# Mutating a nanobody against Catenovulum YfcL

Target, the YfcL protein from Catenovulum (possibly a single domain of it): MQQAQEFLDEIENKLDALVANADEDTLFTSGYLRGHIMLAAGYLENDNKMTIDNIISATNDSLEKAIAAGELSDEDQVLVKSLWASLL

Starting binder, a 126-residue nanobody: QVQLVESGGGLVQPGGSLRLSCAASGSLFSYLSNGWYRQAPGKQRELVAHILSNGITYYADSVKGRFTISRDNAKNTVYLQMNSLKPEDTAVYYCNENAGFYPSPSRTVPGLNLSWGQGTQVTVSS

Predicted starting complex, target first:
């Protein structure tokens, strides 16, 4: 069975591949998204609740909070959400 | 909150070497990324080196070939090996722990810089 760690490794590989010759918008959105995913995963592992479904849910919640706090322009919100969808 | 403690700074002659250490106290270390930054008097803090949780590294052009960043996950510690030191490397060096952003010359990643250390002085003088 695919483990949550293999899911994370695949996401890291996809994001790291995108940034090799990225423009600034791609570099920013990839880094922003990577940070939310990995932080969510770290907290879930500490609680012994790390599953693929929980990583996705916690990442969505983390992004929603950050957007509500005004961290992203409208354009950056679209880019981050589009990138996140492409990884699922 | 994660606490970061830098050590290894000091006074050294040009051409010398120092090894900085940054001990992290948090349980998230293996999911997080780290950077070394420096600030010289009258200048803005600048990125020196960055290492991702999976070991990928980035270096400022001014230090490429001379500095090496590394991690030891067993010790929750990040290192900066500084070789061939120059007077212009004189600065306070800060360790940073962050949520895995990629360094960018034009955009900081908001909300994901989690912790900074207190700094350690490096002075390169004859």
């Amino acid at each position: 069975m695919q483990q949550a760690q293999e899911f994370l490794d695949e996401i890291e590989n996809k994001l790291d591949a995108l940034v090799a010759n990225a423009d600034e918008d791609t570099l920013f959105t990839s880094g922003y998204l990577r940070g939310h995913i990995m932080l969510a995963a770290g907290y879930l592992e500490n609680d012994n609740k790390m599953t693929i479904d929980n990583i996705i849910s916690a990442t969505n919640d983390s992004l929603e909070k950050a957007i509500a706090a005004g961290e992203l322009s409208d354009e950056d919100q679209v880019l981050v959400k589009s990138l996140w969808a492409s990884l699922l | 909150q994660v606490q970061l403690v830098e050590s290894g700074g000091g006074l050294v002659q040009p051409g010398g070497s120092l090894r900085l250490s940054c001990a992290a106290s948090g349980s998230l270390f293996s999911y997080l990324s780290n950077g070394w930054y420096r600030q010289a008097p009258g200048k803005q803090r600048e990125l020196v080196a960055h290492i991702l949780s999976n070991g990928i590294t980035y270096y400022a052009d001014s230090v490429k070939g001379r500095f090496t960043i590394s991690r030891d996950n067993a010790k929750n510690t990040v290192y900066l090996q500084m070789n061939s030191l120059k007077p212009e490397d004189t600065a306070v060096y800060y360790c940073n722990e962050n949520a895995g952003f990629y360094p960018s010359p034009s955009r900081t990643v908001p909300g994901l810089n989690l912790s900074w250390g207190q700094g350690t002085q490096v002075t390169v003088s004859s």

The site is mostly helical. In the starting design, the binder's CDR1 loop lies against the target from Met38 to Asn46, and CDR2 meets target Asp16 and Arg34. The long CDR3 covers target Phe28, Tyr32 and Gly35 and reaches acidic residues, including Glu24, Asp25 and Asp76.

All structures and binding outcomes here are computed, not measured. Numbering is sequential along each chain and follows no antibody scheme. Each round mutates the best binder so far, called the incumbent.

## Round 1

For Ala99Pro, the predicted change in binding is a decrease. Ala99 in CDR3 rests against target Gly35 and Leu39, whereas proline touches only Gly35. Proline also constrains the backbone and lacks an amide hydrogen, which may suit this close approach to a helix poorly. The starting design stays.

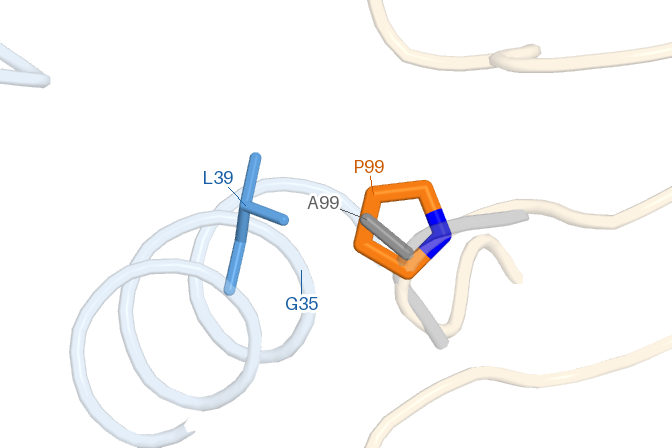
Ala99Pro beside target Gly35 and Leu39, with the old side chain in gray, the new one in orange and target residues in blue. Only one of the repeated predictions is pictured each time, with dashes for its possible hydrogen bonds; the discussion ignores those that don't recur across predictions.

## Round 2

The Leu52Asn + Asn54Ser + Pro105Leu variant is predicted to bind about as well as the incumbent. In CDR2, Asn52 trades packing against target Arg34 for a hydrogen bond to Asp16, and Ser54 bonds to target Glu12, Asp16 and Arg34. In CDR3, Leu105 only grazes target Glu24, which proline lay against. The extra polar bonding brings no net gain, and nothing is kept.

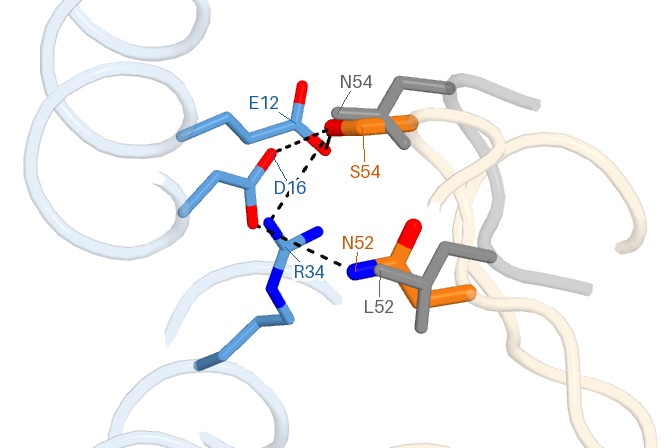
Asn54Ser and Leu52Asn with target Glu12, Asp16 and Arg34.

## Round 3

The predicted effect of Ser27Phe + Ser30Arg + Asn54Ser on binding is positive. In CDR1, Phe27 replaces a hydrogen bond to target Asn46 with packing against Tyr43 and Asn46. Where Ser30 had no stable contact, the long, positive Arg30 forms a salt bridge with target Glu45 and a hydrogen bond to Gln5. Ser54 keeps the bond to target Asp16 and adds a backbone bond with Glu12. Their individual contributions are unresolved, and all three are carried forward.

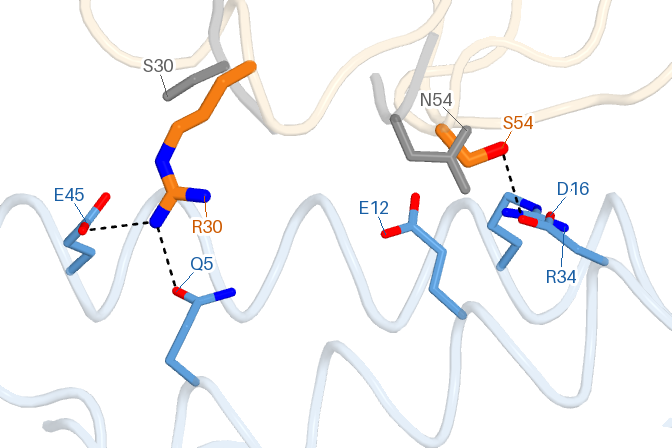
Asn54Ser and Ser30Arg with target Gln5, Glu12, Asp16, Arg34 and Glu45.

## Round 4

Once Leu28Gly + Ser53Arg + Ser104Thr is introduced, the modelled interaction weakens sharply. Glycine gives up Leu28's packing against target Leu39, Gly42 and Tyr43, and Thr104 loses serine's hydrogen bond to target Glu24. Arg53 forms salt bridges with target Asp9 and Glu12, but these apparently cannot offset the losses. The incumbent stands.

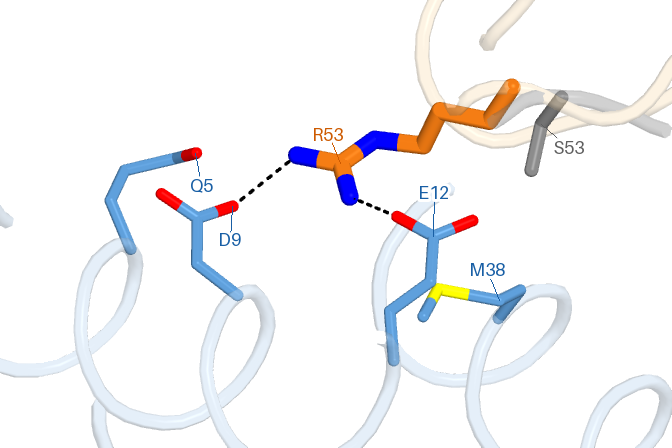
Ser53Arg with target Gln5, Asp9, Glu12 and Met38.

## Round 5

With Leu28Thr + Tyr31Trp + Gly100Lys, the complex is predicted to form far less readily. No reliable pose emerges, so the new contacts are unknown. Threonine shortens the hydrophobic side chain at 28, tryptophan enlarges a ring already lying against the target helix, and lysine adds bulk and charge near target Gly31 and Gly35. Any of these could be responsible, and none is kept.

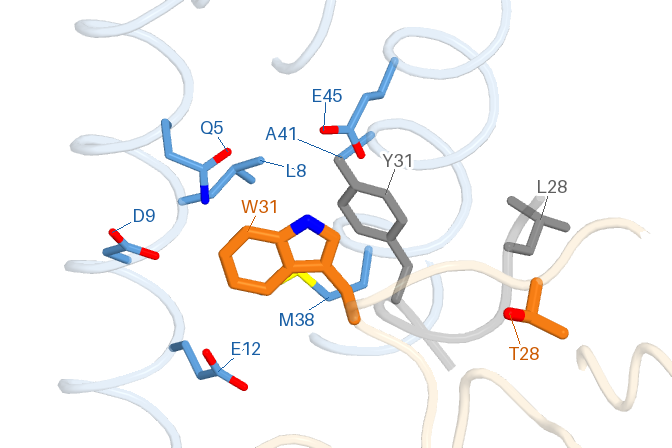
Tyr31Trp and Leu28Thr with target Gln5, Leu8, Asp9, Glu12, Met38, Ala41 and Glu45.

## Round 6

For Phe27Val + Pro105Leu + Ser106Gly, the computed change in binding is a large decrease. Val27 touches target Asn46 but no longer Tyr43, and both Leu105 and Gly106 lose contact with target Glu24. Leu105 was tolerated in round 2, so suspicion falls more on the lost ring or the flexible glycine. The variant is dropped.

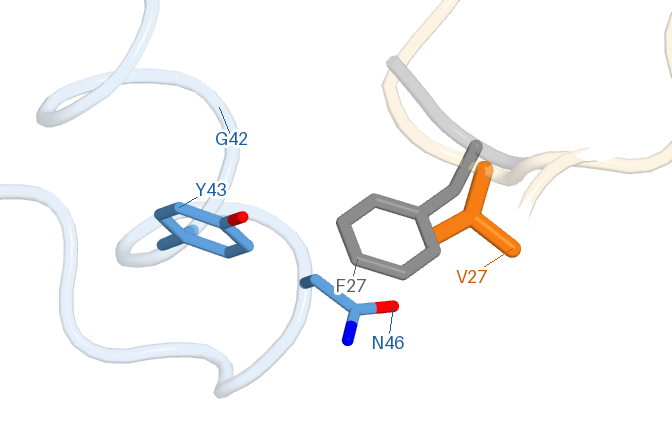
Phe27Val with target Gly42, Tyr43 and Asn46.

## Round 7

The Ser106Ile variant is predicted to be about as good a binder as the incumbent. Isoleucine cannot make serine's hydrogen bond to target Glu24 and only brushes that residue. The bond therefore seems dispensable on its own. With no gain, Ser106 stays.

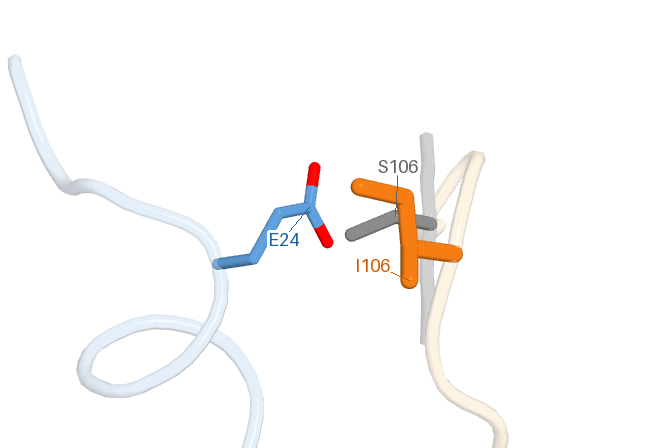
Ser106Ile with target Glu24.

## Round 8

The predicted effect of Tyr31Ser on binding is strongly negative. Tyr31 lies across target Met38, Ala41, Gly42 and Glu45 and hydrogen-bonds to Glu45, while the serine variant has no dependable pose. Serine offers a hydroxyl but neither the reach nor the surface of the ring, suggesting that this side chain anchors CDR1. The mutation is discarded.

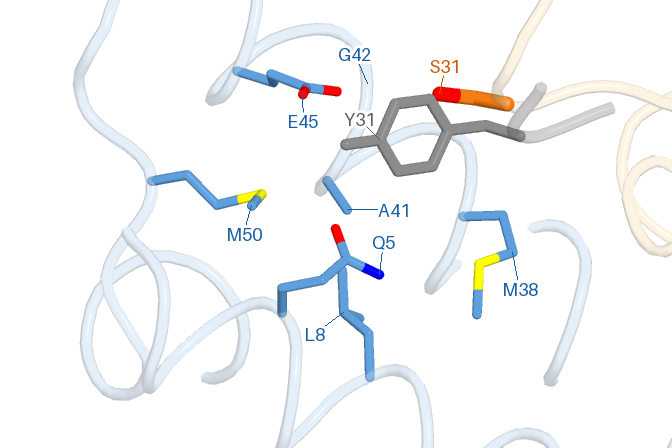
Tyr31Ser with target Gln5, Leu8, Met38, Ala41, Gly42, Glu45 and Met50.

## Round 9

Once Arg107Met is introduced, the modelled interaction persists essentially unaltered. Arg107 forms salt bridges with target Asp25 and Asp76 and leans on Phe28, whereas methionine makes no lasting contact. The bridges may repay little more than the cost of removing water from their charges, or new packing by binder Phe27 and Val109 may compensate. The incumbent keeps Arg107.

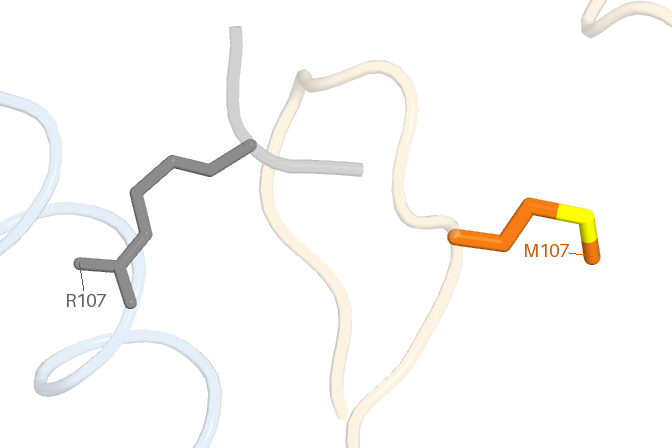
Arg107Met, with the old binder laid onto the new pose and no target residue near enough to draw.

## Round 10

With Leu52Tyr + Ser54Trp + Ala99Ser, the complex is expected to form far less readily. The prediction settles on no trustworthy pose. Two large rings enter CDR2 near target Asp16, where Ser54 had been hydrogen-bonding, and a hydroxyl is added where Ala99 met target Gly35 and Leu39. Crowding is plausible but unconfirmed, and the incumbent remains.

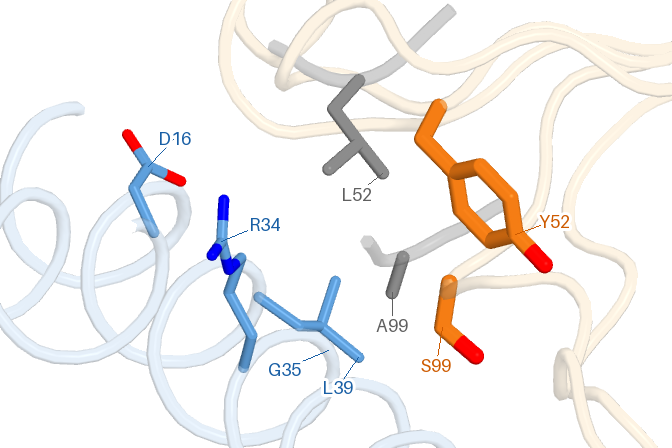
Ala99Ser and Leu52Tyr with target Asp16, Arg34, Gly35 and Leu39.

## Round 11

For Phe27Tyr + Tyr31His + Phe101Ser, the predicted change in binding is a decrease. Tyr27 preserves the packing against target Tyr43 and Asn46, and Ser101 settles against target Gly31. The smaller, more polar His31 retains the hydrogen bond to target Glu45 but loses Met38. That lost hydrophobic contact is a plausible cause, though it is not isolated. None of the three is retained.

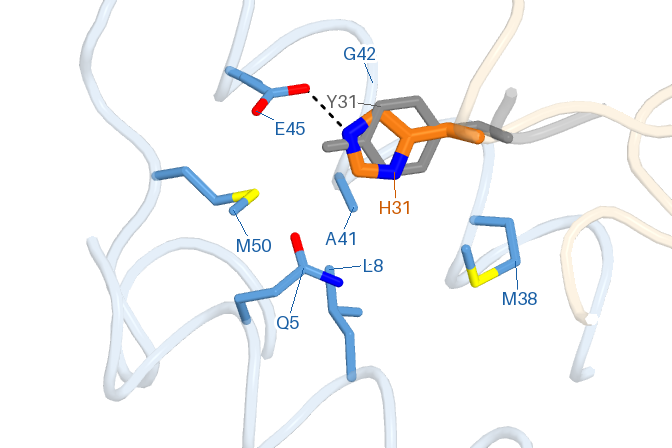
Tyr31His with target Gln5, Leu8, Met38, Ala41, Gly42, Glu45 and Met50.

## Round 12

The Tyr31Phe variant is predicted to bind better than the incumbent. Phenylalanine keeps the packing against target Met38, Ala41, Gly42 and Glu45 and gives up the hydrogen bond to Glu45. Read alongside the serine and histidine variants, this suggests that the position needs a hydrophobic ring, and that a hydroxyl costs more to bury here than its bond returns. Phe31 is carried forward.

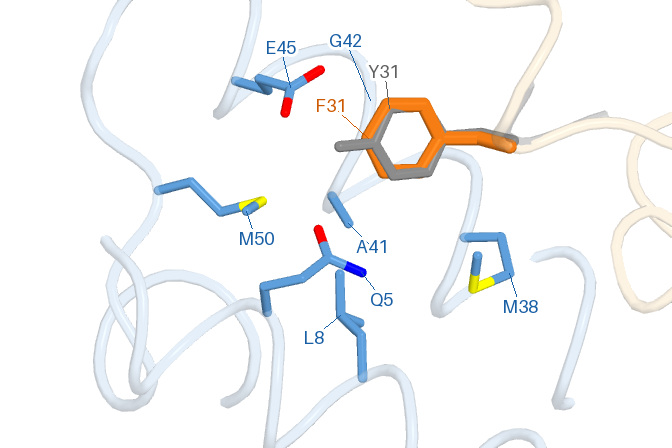
Tyr31Phe with target Gln5, Leu8, Met38, Ala41, Gly42, Glu45 and Met50.

## Round 13

The computed effect of Phe27Ser + Ala99Gly + Pro110Ile on binding is negative. Ser27 regains its hydrogen bond to target Asn46 but forfeits the ring's packing against Gly42 and Tyr43. Gly99 loses target Leu39, and Ile110 loses target Phe28 while only skimming Glu71. All three reduce packing, so the penalty may be shared. The incumbent holds.

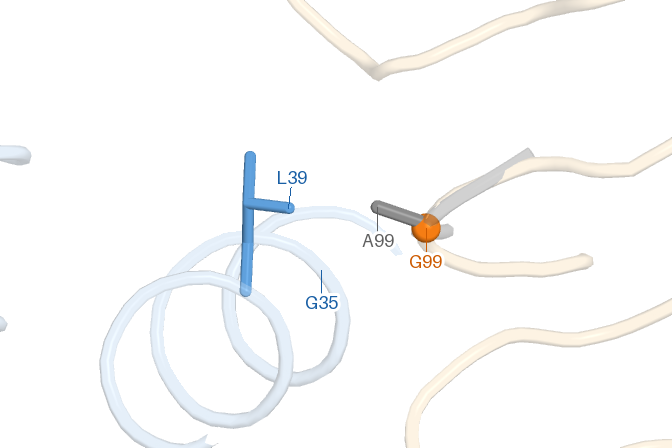
Ala99Gly with target Gly35 and Leu39.

## Round 14

Once Arg30Ser + Phe31Tyr + Ser54Asn is introduced, the predicted interaction weakens greatly. All three restore starting residues. Ser30 loses arginine's links to target Gln5 and Glu45, Tyr31 recovers its hydrogen bond to Glu45, and Asn54 bonds to target Asp16 as serine did. Undoing round 12 probably explains part of the drop, with Arg30's removal the clearest loss of contact. The reversions are rejected.

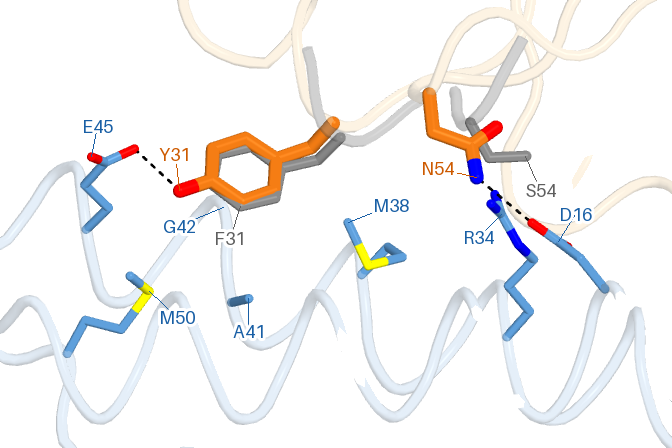
Phe31Tyr and Ser54Asn with target Asp16, Arg34, Met38, Ala41, Gly42, Glu45 and Met50.

## Round 15

With Leu52Phe + Gly100Leu + Leu114Tyr, the complex is predicted to form less readily. Phe52 gains packing against target Val19 and Arg34, and Leu100 against target Tyr32, while Tyr114 loses a marginal contact with target Leu39. Meanwhile, binder Ala99 loses target Gly35, and binder Pro110 loses target Glu71. The added bulk may displace CDR3 from the helix. The incumbent is unchanged.

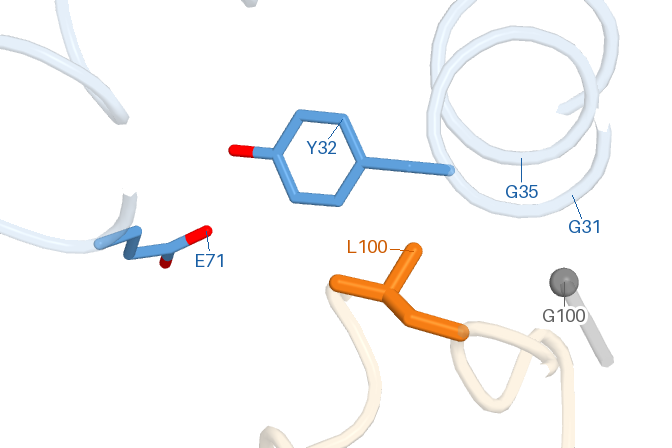
Gly100Leu with target Gly31, Tyr32, Gly35 and Glu71.

## Round 16

For Leu52Asn, the predicted change in binding is essentially none. Leucine makes only glancing contact with target Asp16 and Arg34, whereas asparagine hydrogen-bonds to the first and lies against the second. Binder Ser53 and Ser54 also gain bonds to Arg34. As in round 2, these may simply replace bonds to water. The mutation is not adopted here.

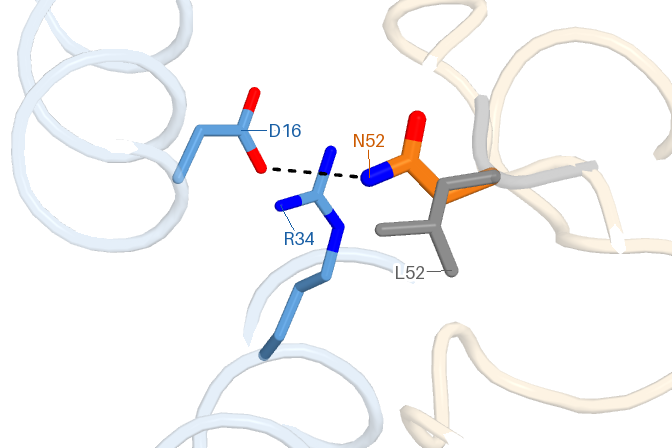
Leu52Asn with target Asp16 and Arg34.

## Round 17

The Arg30Ser + Ser54Asn + Phe101Tyr variant is predicted to be a worse binder than the incumbent. Ser30 again loses target Gln5 and Glu45, Asn54 maintains the bond to target Asp16, and Tyr101 sits more closely against target Gly31. Phe31 is intact this time, which strengthens the case for Arg30, although its removal is again coupled to Ser54Asn. The variant is set aside.

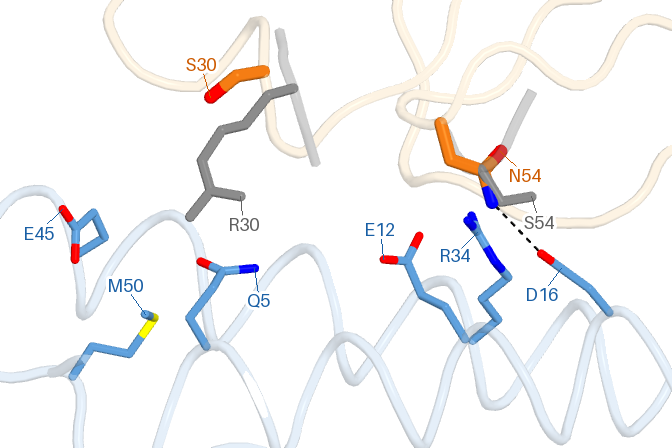
Ser54Asn and Arg30Ser with target Gln5, Glu12, Asp16, Arg34, Glu45 and Met50.

## Round 18

The predicted effect of Leu52Asn + Pro105Leu + Asn113Tyr on binding is positive. Asn52 repeats its contacts from round 16. Two CDR3 positions that lacked stable contacts now engage: Leu105 packs against target Glu24, Leu27 and Phe28, and Tyr113 against target Leu39. Leu52Asn alone was neutral, so this added packing is the likelier source of the gain. Leu105 made little contact in earlier rounds, however, and Tyr113 is untested alone. All three are carried forward.

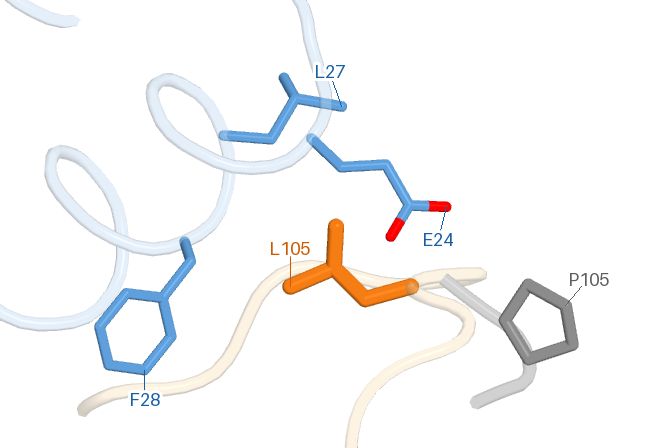
Pro105Leu with target Glu24, Leu27 and Phe28, the old binder laid onto the new pose.

## Round 19

Once Ser54Trp is introduced, the modelled interaction weakens sharply. Tryptophan packs against target Glu12 and Asn13 but loses serine's hydrogen bonds to Asp16 and Arg34, and binder Ile56 also loses Asp16. A large ring appears to fit this charged patch poorly, which may also have contributed in round 10. Ser54 stays.

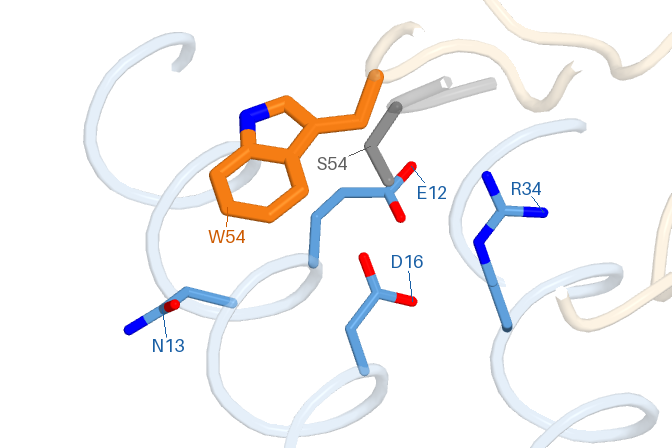
Ser54Trp with target Glu12, Asn13, Asp16 and Arg34.

## The resulting design

The best design is that of round 18, carrying Ser27Phe + Ser30Arg + Tyr31Phe + Leu52Asn + Asn54Ser + Pro105Leu + Asn113Tyr. It has a confidently modelled interface and is predicted to bind far better than the starting design.

Final sequence: QVQLVESGGGLVQPGGSLRLSCAASGFLFRFLSNGWYRQAPGKQRELVAHINSSGITYYADSVKGRFTISRDNAKNTVYLQMNSLKPEDTAVYYCNENAGFYPSLSRTVPGLYLSWGQGTQVTVSS

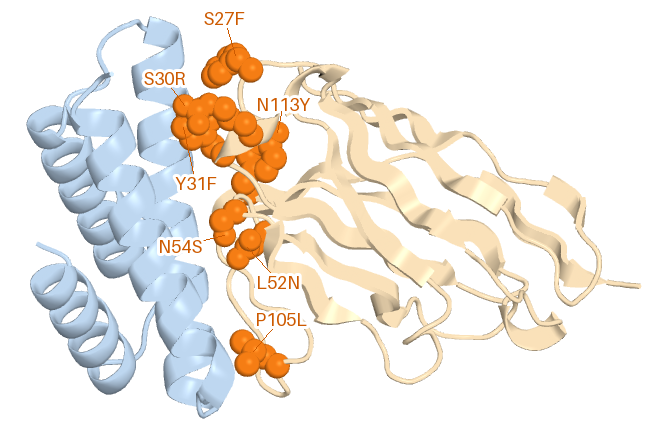
The whole final complex, with the target in pale blue, the binder in pale orange and side chains that differ from the start as orange spheres.

## What the target wants from a binder

The predictions favor hydrophobic CDR1 side chains against the target helix from Met38 to Asn46. The clearest case is binder position 31, where phenylalanine outperforms tyrosine and serine is strongly disfavored. Grouped mutations also support a ring at 27, leucine at 28, and arginine at 30 to reach target Glu45 and Gln5.

Facing target Glu12, Asp16 and Arg34, the models favor a small hydrogen-bonding residue at binder position 54, while 52 accepts leucine or asparagine. In CDR3 they favor alanine at 99 and, less certainly, glycine at 100, close to target Gly35. Leu105 against target Leu27 and Phe28 and Tyr113 against target Leu39 are favored as part of a combination. The side-chain bonds of binder Ser106 and Arg107 each appear dispensable.

The changes to avoid, on these predictions, are shrinking the CDR1 side chains, placing proline at 99 or tryptophan at 54, and probably adding bulk at 100. Extra hydrogen bonds or salt bridges alone are a poor guide to predicted improvement against this target.